User: The target comes from the PH domain of rat active breakpoint cluster region-related protein: QLVKDGFLVEMSESSRKLRHVFLFTDVLLCAKLKKTSAGKHQQYDCKWYIPLADLVFPSPEESEASPQVHPFPDHELEDMKVKISALKSEIQKEKANKGQSRAIERLKKKMFENEFLLLLNSPTIPFRIHNRNGKSYLFLLSSDYERSEWREAIQKLQK

The starting design is a 74-residue minibinder: QMSKAELREYFRMLEYYEEYNNDDDDDDAGYDDDDDDANSAAARRRRAYAKRLARRANRIYRQYERQFKRFLAQ

Co-folded model of the target and the binder:
């Protein structure tokens, strides 16, 4: 039974990746989205999973000891936000003036690129979990509150 | 039990995922333990279980998709 799901940023081999994570009553699933060979159908596949019985939180020292990928400086993140806002405004102007559909789509694509970069690079709060019989995984979250919500949801199920 | 706003954000996030296909950048994620025989009975059971989990995730996705389509139809 599904307890919680969300899109989280995972640090995977020195790069940031967007993951769809599902917390079921007995297992944590990290899923990846994959097109079928026929084209447009999207299907989730399992990237990895950890049975909750095997899921271990690291000690406080291990949790905070993660050295890491340097995030974008704050001014670059702010520049992206300003650029997104300007693109939103430009798209509305093009729609109001019955602008070319191709021009609107180009602006939307540029806006989405900046929004995606912001999504990947804004989270800085580490959330590390360990599989007793396997690997450790590192997520980067946007706030201590979000980390507490995920940790507490998992801990509640582990009782 | 997502709200309309939550479903809108969910499908916006999914749109980013589809457009920028993170899987092309991460082909070698750790799914099986590197010390196990890939053809062992234990490895086959892990893969079968993983496929069952993927089917659950796809069922959830389709539920969200149906809810969102209803919201758009209004």
């Amino acid at each position: 039974q599904l307890v919680k799901d969300g899109f989280l940023v995972e640090m995977s081999e020195s790069s940031r990746k967007l993951r769809h994570v599902f917390l079921f009553t007995d297992v944590l699933l990290c899923a990846k989205l994959k097109k079928t060979s026929a084209g447009k159908h999207q299907q989730y596949d399992c990237k990895w999973y950890i049975p909750l019985a095997d899921l271990v939180f690291p000690s406080p020292e291990e949790s905070e000891a993660s050295p890491q990928v340097h995030p974008f400086p704050d001014h670059e993140l702010e520049d992206m936000k300003v650029k997104i806002s300007a693109l939103k405004s430009e798209i509305q102007k093009e729609k109001a003036n019955k602008g070319q559909s191709r021009a609107i789509e180009r602006l939307k694509k540029k806006m989405f690129e900046n929004e995606f970069l912001l999504l990947l690079n804004s989270p800085t709060i580490p959330f590390r979990i360990h599989n007793r019989n396997g690997k450790s995984y590192l997520f980067l979250l946007s706030s201590d509150y979000e980390r507490s919500e995920w940790r507490e949801a998992i801990q509640k199920l582990q009782k | 039990q997502m709200s309309k706003a939550e479903l809108r954000e969910y499908f916006r996030m999914l749109e980013y995922y589809e457009e920028y296909n993170n899987d092309d950048d991460d082909d070698d994620a750790g799914y099986d333990d590197d010390d196990d025989d890939a053809n062992s009975a234990a490895a086959r059971r892990r893969r079968a279980y993983a496929k069952r989990l993927a089917r659950r995730a796809n069922r959830i996705y389709r539920q969200y998709e149906r809810q969102f389509k209803r919201f758009l139809a209004q």

Where do they meet?

Advisor: Two binder helices, joined by an acidic loop, lie against the target's strands and helix. The first binder helix covers target Phe7 and Leu33 on the strands and Phe112, Phe116 and Leu119 on the helix, beside Glu115. The second covers a largely hydrophobic strand surface that includes target Leu2, Phe22, Phe24, Tyr44 and Tyr49. All structures and binding effects discussed here are computed predictions, not measurements.

User: What does Leu14→Ser/Tyr20→Arg do in the binder's first helix?

Advisor: Predicted binding is about the same. Position 14 only grazes the target either way. Arg20 gives up the tyrosine's contact with target Phe112 but forms a salt bridge to Glu113, perhaps an even trade. The starting design remains the running best.

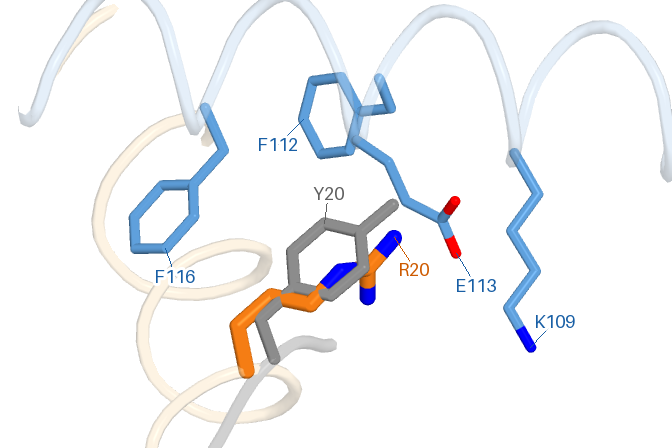
Tyr20→Arg beside target Phe112, Glu113 and Phe116, with the old side chain gray, the new one orange and target residues blue. Throughout, dashed lines are the polar contacts of just the one model drawn; the discussion ignores those that don't recur across predictions.

User: And Asp23→Thr/Tyr31→Leu/Tyr64→Val?

Advisor: This variant is a comparable predicted binder and is not kept. In the loop, Thr23 loses faint contacts while Leu31 settles against target Tyr49. In the second helix, Val64 loses the tyrosine's hydrogen bond to target Asp5.

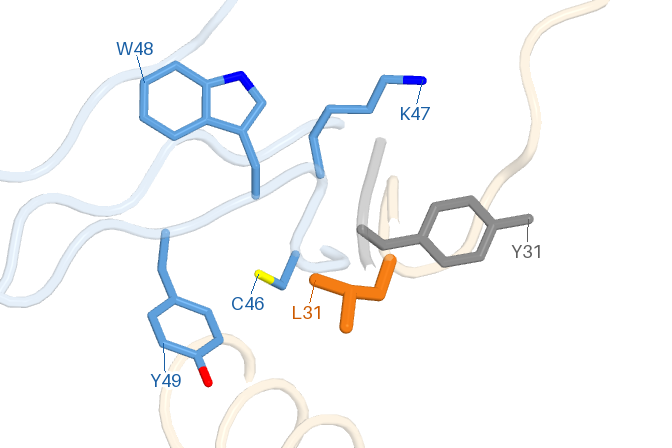
Tyr31→Leu near target Lys47, Trp48 and Tyr49.

User: What about Glu18→Ala/Asn22→Asp/Tyr49→Ile?

Advisor: Predicted binding hardly moves, so the running best stands. Ala18 brushes target Leu33 and Gln42 as the glutamate does, and loop residue Asp22 just reaches target Lys17. Binder Ile49 preserves the contact with target Tyr49.

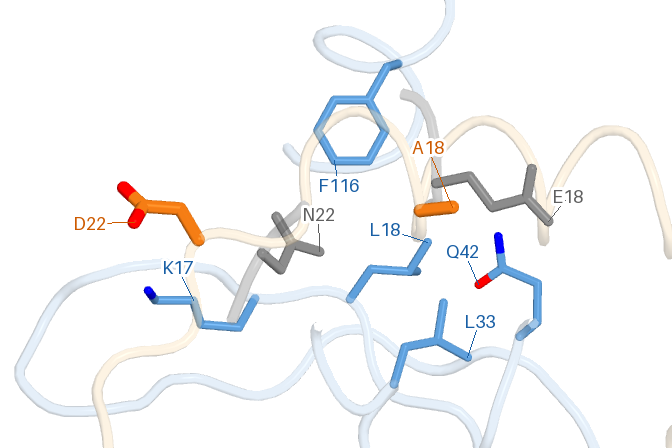
Asn22→Asp and Glu18→Ala near target Lys17, Leu33 and Gln42.

User: How does Leu14→Ala/Tyr17→Gln fare?

Advisor: It is predicted to improve binding and becomes the running best. Tyr17, in the first helix, hydrogen-bonds to the backbone of target Leu33. Gln17 keeps that bond and adds one to the backbone of target Leu18. Its amide can both donate and accept hydrogen bonds, which plausibly suits these exposed strand backbones. Ala14 touches the target only lightly but may make room, so neither mutation can take sole credit.

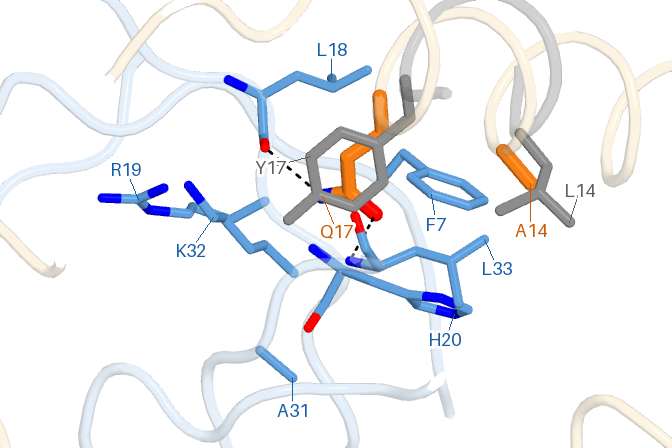
Tyr17→Gln and Leu14→Ala among target Phe7, Leu18, Lys32 and Leu33.

User: On that background, what does Asn21→Ile/Asp32→Asn/Glu65→Asp do?

Advisor: It leaves predicted binding essentially unchanged and is dropped. Loop residue Ile21 exchanges a glancing contact with target Lys32 for a closer one with Lys34. Binder positions 32 and 65 lose only marginal contacts.

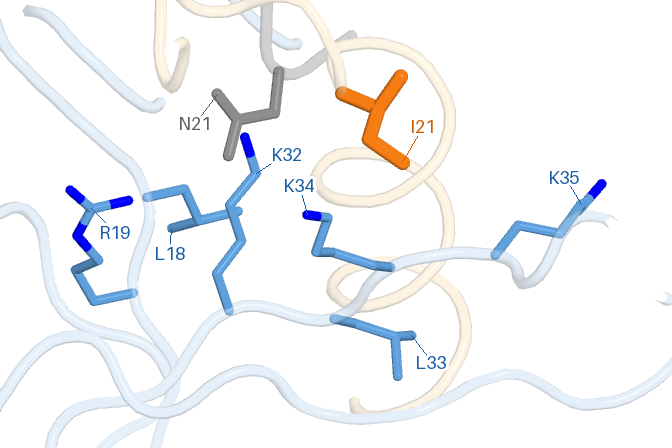
Asn21→Ile beside target Lys32, Leu33 and Lys34.

User: And Glu18→Ala/Gly30→Ile/Tyr64→Ala?

Advisor: This is a better predicted binder, and all three mutations carry forward. Glu18 lies against target Lys35 and Gln42, whereas Ala18 rests on Leu33, a reasonable partner for a methyl group. Ile30 finds no lasting contact, and Ala64 gives up the hydrogen bond to target Asp5. Binder Tyr61 gains one to target Gln42. The cause is unclear, especially as Glu18→Ala also appears in an earlier neutral variant.

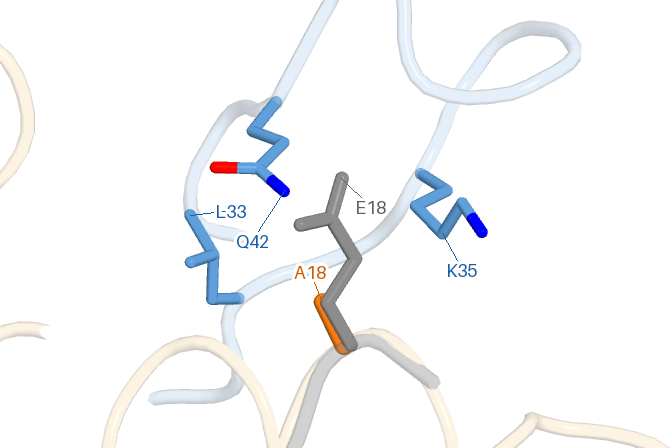
Glu18→Ala with target Leu33, Lys35 and Gln42.

User: What comes of Tyr20→Phe/Tyr49→Ile/Glu65→Lys?

Advisor: Predicted binding stays level, and the running best holds. Phe20 meets target Phe112, Glu113 and Phe116 just as tyrosine does, suggesting that the hydroxyl is dispensable. Binder Ile49 still meets target Tyr49, and Lys65 merely skims target Gln42.

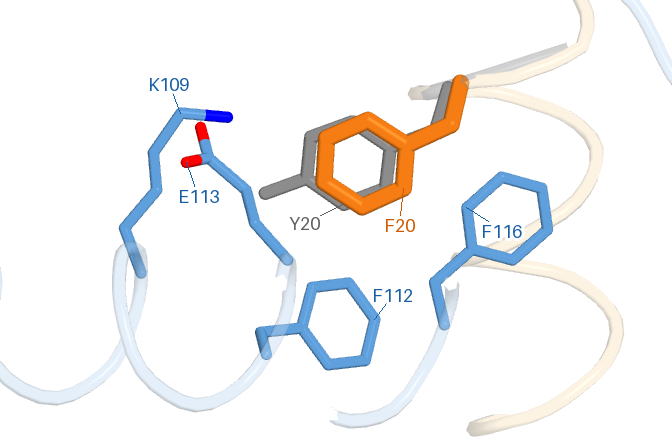
Tyr20→Phe against target Phe112, Glu113 and Phe116.

User: How about Met13→Leu/Ile30→Gly?

Advisor: It is an equivalent predicted binder and is set aside. Leu13 retains methionine's hydrophobic contacts with target Phe7 and Leu119. Gly30 lightly touches the target from Cys46 to Tyr49, and binder Asp23 gains a salt bridge to target Arg19. Ile30 therefore seems inessential.

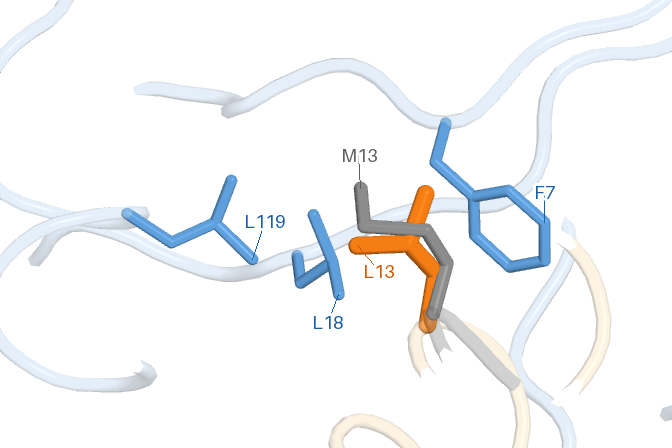
Met13→Leu among target Phe7, Leu18 and Leu119.

User: And Tyr20→Phe/Asn58→Ser?

Advisor: No real change in binding is predicted, so neither is kept. Phe20 preserves the ring contacts. In the second helix, the smaller Ser58 loses asparagine's fit against target Gln43 and Tyr44 but still hydrogen-bonds to the Tyr44 backbone.

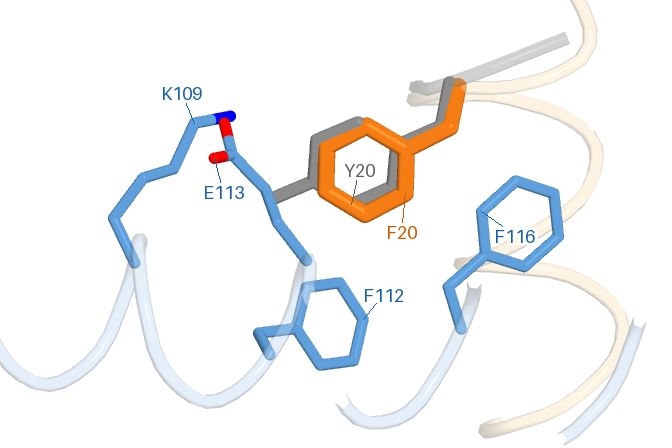
Tyr20→Phe near target Lys109, Phe112 and Phe116.

User: What does Tyr20→Phe/Asp27→Gly/Ala64→Arg give?

Advisor: Predicted binding matches the running best, which stays. Phe20 behaves as before, and loop position 27 has no stable partner either way. Arg64 reaches target Asp5 to form a salt bridge that alanine cannot, without evident benefit.

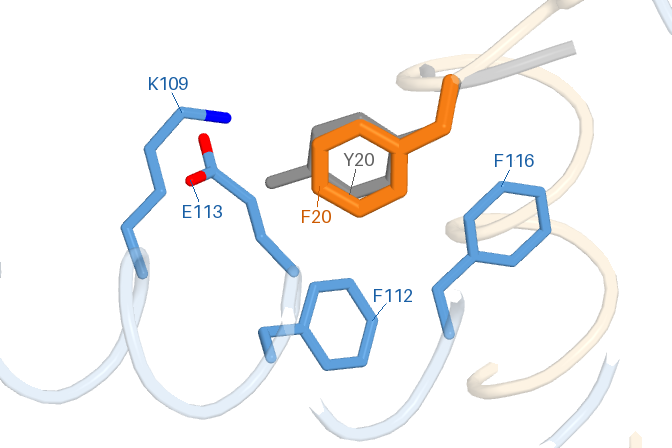
Tyr20→Phe beside target Phe112, Glu113 and Phe116.

User: What about Arg12→Asp/Tyr31→Phe/Ala57→Gly?

Advisor: It is predicted to impair binding severely and is rejected. Asp12 loses arginine's salt bridge to target Glu115 and carries the same charge as that residue. Gly57 loses most of alanine's contact with target Phe22 and Tyr44, and glycine may also loosen the second helix. Phe31 only brushes target Trp48. Either helix mutation could plausibly account for the drop.

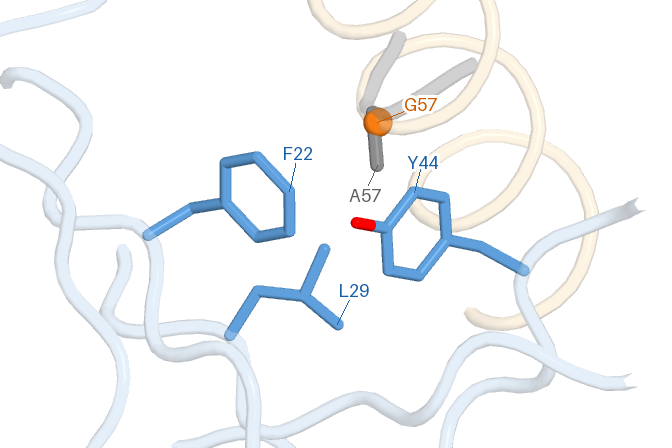
Ala57→Gly facing target Phe22, Leu29 and Tyr44.

User: And Ala14→Leu/Ile60→Lys?

Advisor: This variant is a poorer predicted binder and goes no further. Ile60 sits against target Leu2, Phe22 and Phe24. Lys60 gains a salt bridge to target Asp5 but loses Phe24, and a charge probably suits this hydrophobic patch badly. Leu14 adds contact with target Leu33 while binder Gln17 fits less closely against target Leu18, so it may contribute too.

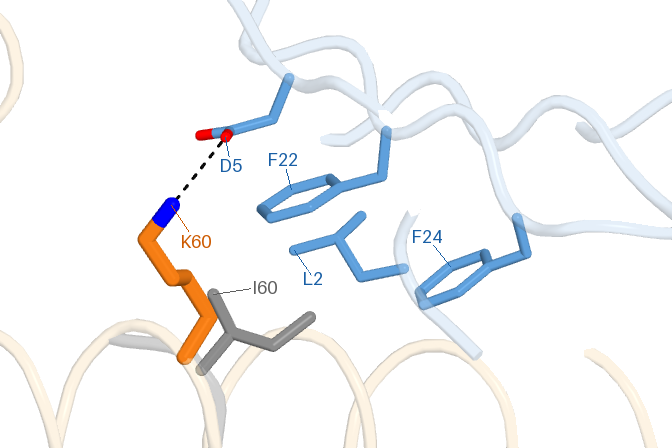
Ile60→Lys with target Leu2, Asp5, Phe22 and Phe24.

User: How does Gln17→Tyr/Ile60→Leu do?

Advisor: It is predicted to diminish binding sharply, leaving the running best in place. Tyr17 hydrogen-bonds to the target backbone at Ala31 and Leu33 instead of Leu18 and Leu33, and binder Tyr61 loses contact with target Leu33. Leu60 keeps isoleucine's partners. That points toward glutamine's fit at position 17, though leucine's different shape cannot be excluded.

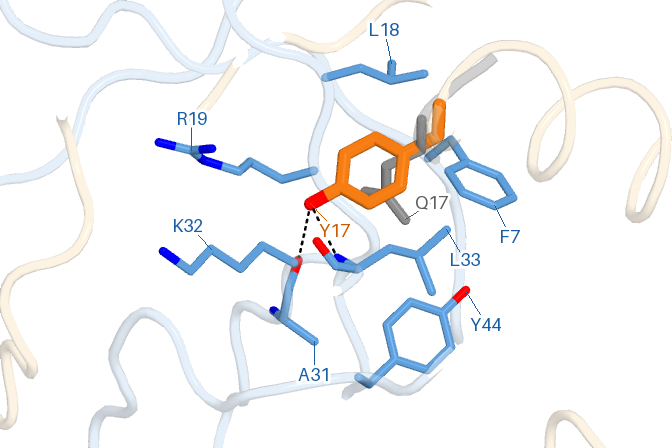
Gln17→Tyr among target Leu18, Ala31, Lys32 and Leu33.

User: What happens with Ala14→Lys/Tyr16→Arg/Ile60→Lys?

Advisor: It is a much poorer predicted binder and is discarded. Tyr16 lies across target Phe112, Phe116 and Leu119 while hydrogen-bonding to Glu115. Arg16 pairs with that glutamate but loses Phe112 and Leu119. Lys60 similarly trades target Phe22 and Phe24 for a salt bridge to Asp5. Position 14 moves from target Phe7 to Leu33 and Tyr44, and binder Gln17 loses its bond to target Leu33. The new charge pairs apparently cannot make up for these losses.

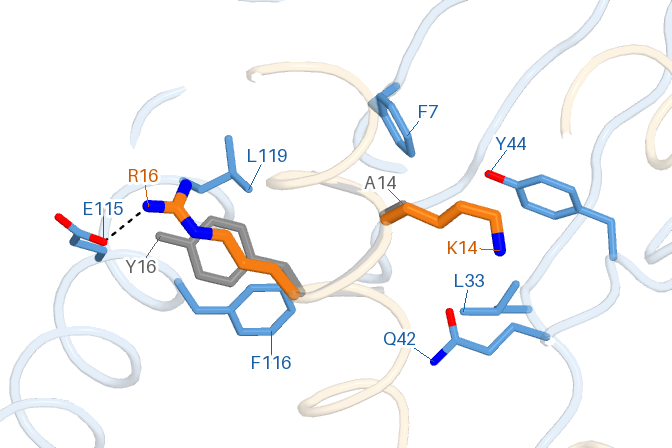
Tyr16→Arg and Ala14→Lys with target Phe7, Leu33, Glu115 and Phe116.

User: And Met13→Ile/Asp27→Ile/Ala54→Tyr?

Advisor: This is predicted to impair binding greatly and is not adopted. Ile13 keeps target Phe7 and Leu119, and Ile27 has no steady partner. Tyr54 presses against target Tyr44, Asp45 and Cys46, a surface alanine scarcely reaches, while binder Ala50 loses target Cys46. The large ring may crowd the second helix, or branched isoleucine may strain the first, but the contacts do not settle it.

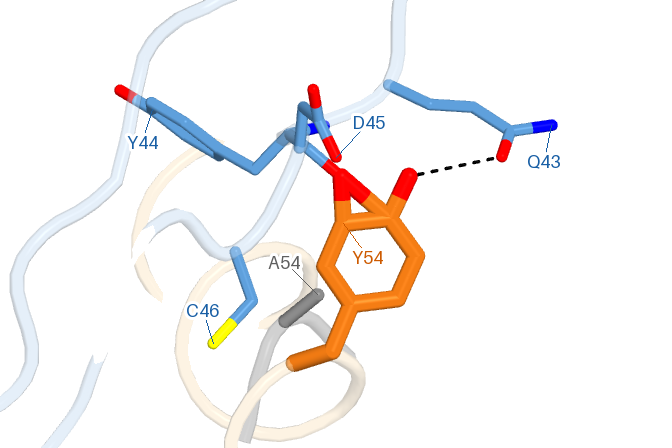
Ala54→Tyr beside target Tyr44, Asp45 and Cys46.

User: What of Arg12→Lys/Glu19→Asp/Leu53→Arg?

Advisor: It is a far poorer predicted binder and is not kept. Its placement is too uncertain to describe new contacts. In the running best, Arg12 and Glu19 form salt bridges to target Glu115 and Lys35, and Leu53 nestles against target Val27, Leu29 and Tyr49. The first two mutations preserve charge, making arginine on that hydrophobic patch the likeliest cause, though unproven.

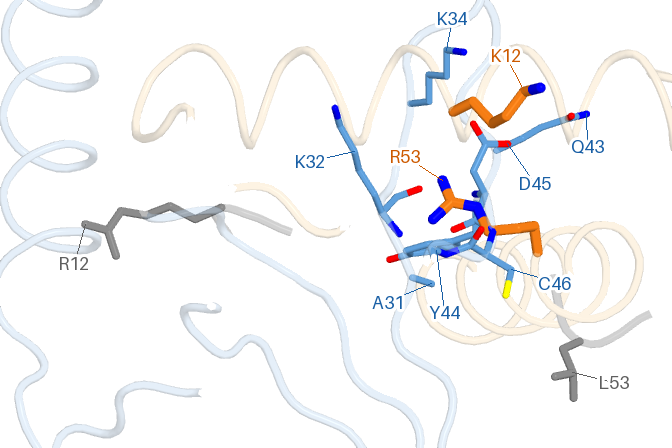
Leu53→Arg and Arg12→Lys, with the variant laid onto the earlier design's pose and target Tyr44, Asp45 and Cys46 drawn.

User: How about Asp23→Asn/Asp26→Glu/Arg62→Pro?

Advisor: It is predicted to diminish binding, so the running best stands. Asn23 remains without a partner, and Glu26 gains a backbone hydrogen bond to target Lys47. Pro62 loses arginine's bond to the backbone of target Gln42. The whole binder shifts, separating its Met13 from target Phe7 and its Tyr16 from target Leu119. Proline may be distorting the second helix.

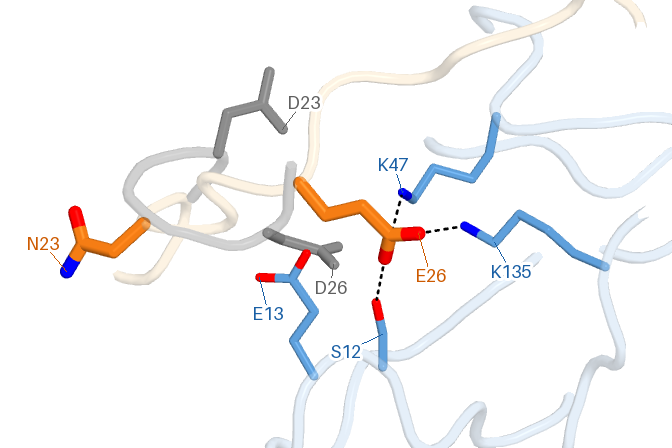
Asp26→Glu and Asp23→Asn near target Glu13 and Lys47, with the old binder laid onto the new pose.

User: And Asn21→Glu/Ala64→Arg?

Advisor: Predicted binding is similar, and the variant is set aside. Glu21 keeps asparagine's hydrogen bond to the backbone of target Leu18 and reaches Phe116, but the backbone bond to target Lys32 disappears. Arg64 again pairs with target Asp5.

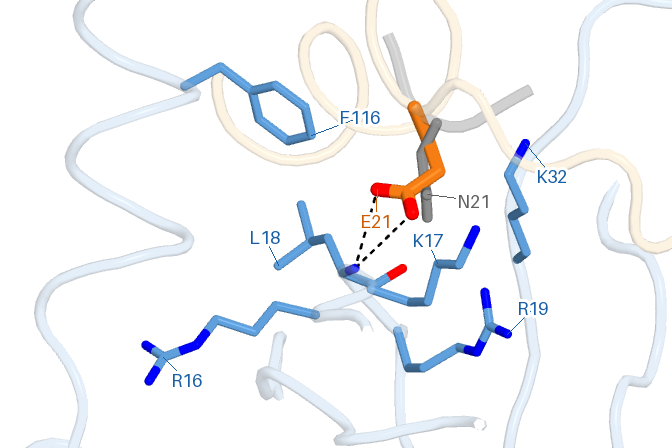
Asn21→Glu among target Lys17, Leu18, Lys32 and Phe116.

User: What does Tyr20→Phe/Asp28→Glu do?

Advisor: It leaves predicted binding about where it is and is not carried forward. Phe20 keeps the same partners. Glu28 loses the loop's salt bridge to target Lys47, while binder Glu19 gains one to target Lys109, possibly compensating.

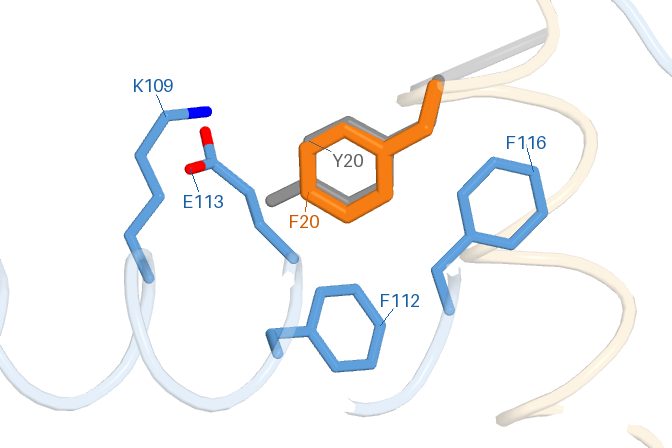
Tyr20→Phe with target Lys109, Phe112, Glu113 and Phe116.

User: Which design is best overall?

Advisor: The one carrying Leu14→Ala/Tyr17→Gln/Glu18→Ala/Gly30→Ile/Tyr64→Ala. It is a better predicted binder than the start, with a confidently modelled interface.

Its sequence is: QMSKAELREYFRMAEYQAEYNNDDDDDDAIYDDDDDDANSAAARRRRAYAKRLARRANRIYRQAERQFKRFLAQ

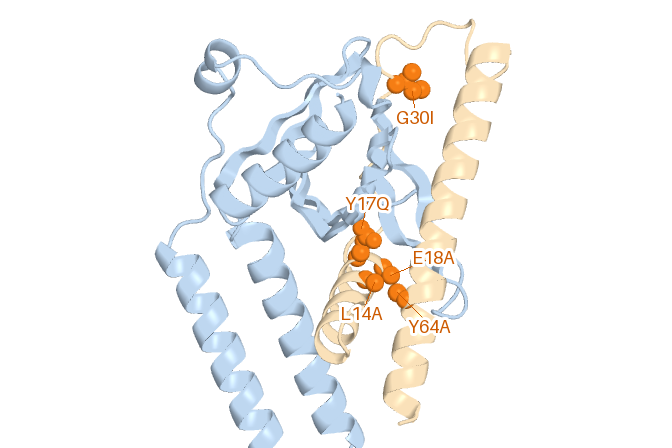
The final complex, with the target pale blue, the binder pale orange and side chains that differ from the start as orange spheres.

User: What does this target want from a binder?

Advisor: Because the mutations come in groups, each preference is an inference. In the binder's first helix, the predictions favor Gln17 bonding to the backbone of target Leu18 and Leu33, with small residues at 14 and 18. They favor Tyr16 on the target's helix and Arg12 beside target Glu115, and accept methionine or leucine at 13 and tyrosine or phenylalanine at 20.

In the second helix, they favor hydrophobic Leu53 and Ile60 over the target's strands, with alanine at 54 and 57. Binder positions 49, 64 and 65 and much of the loop appear tolerant.

The predictions argue against positive charge at binder positions 16, 53 and 60, bulky rings at 17 and 54, and glycine or proline within the second helix. An added salt bridge appears to be a poor exchange for a well-fitted hydrophobic contact.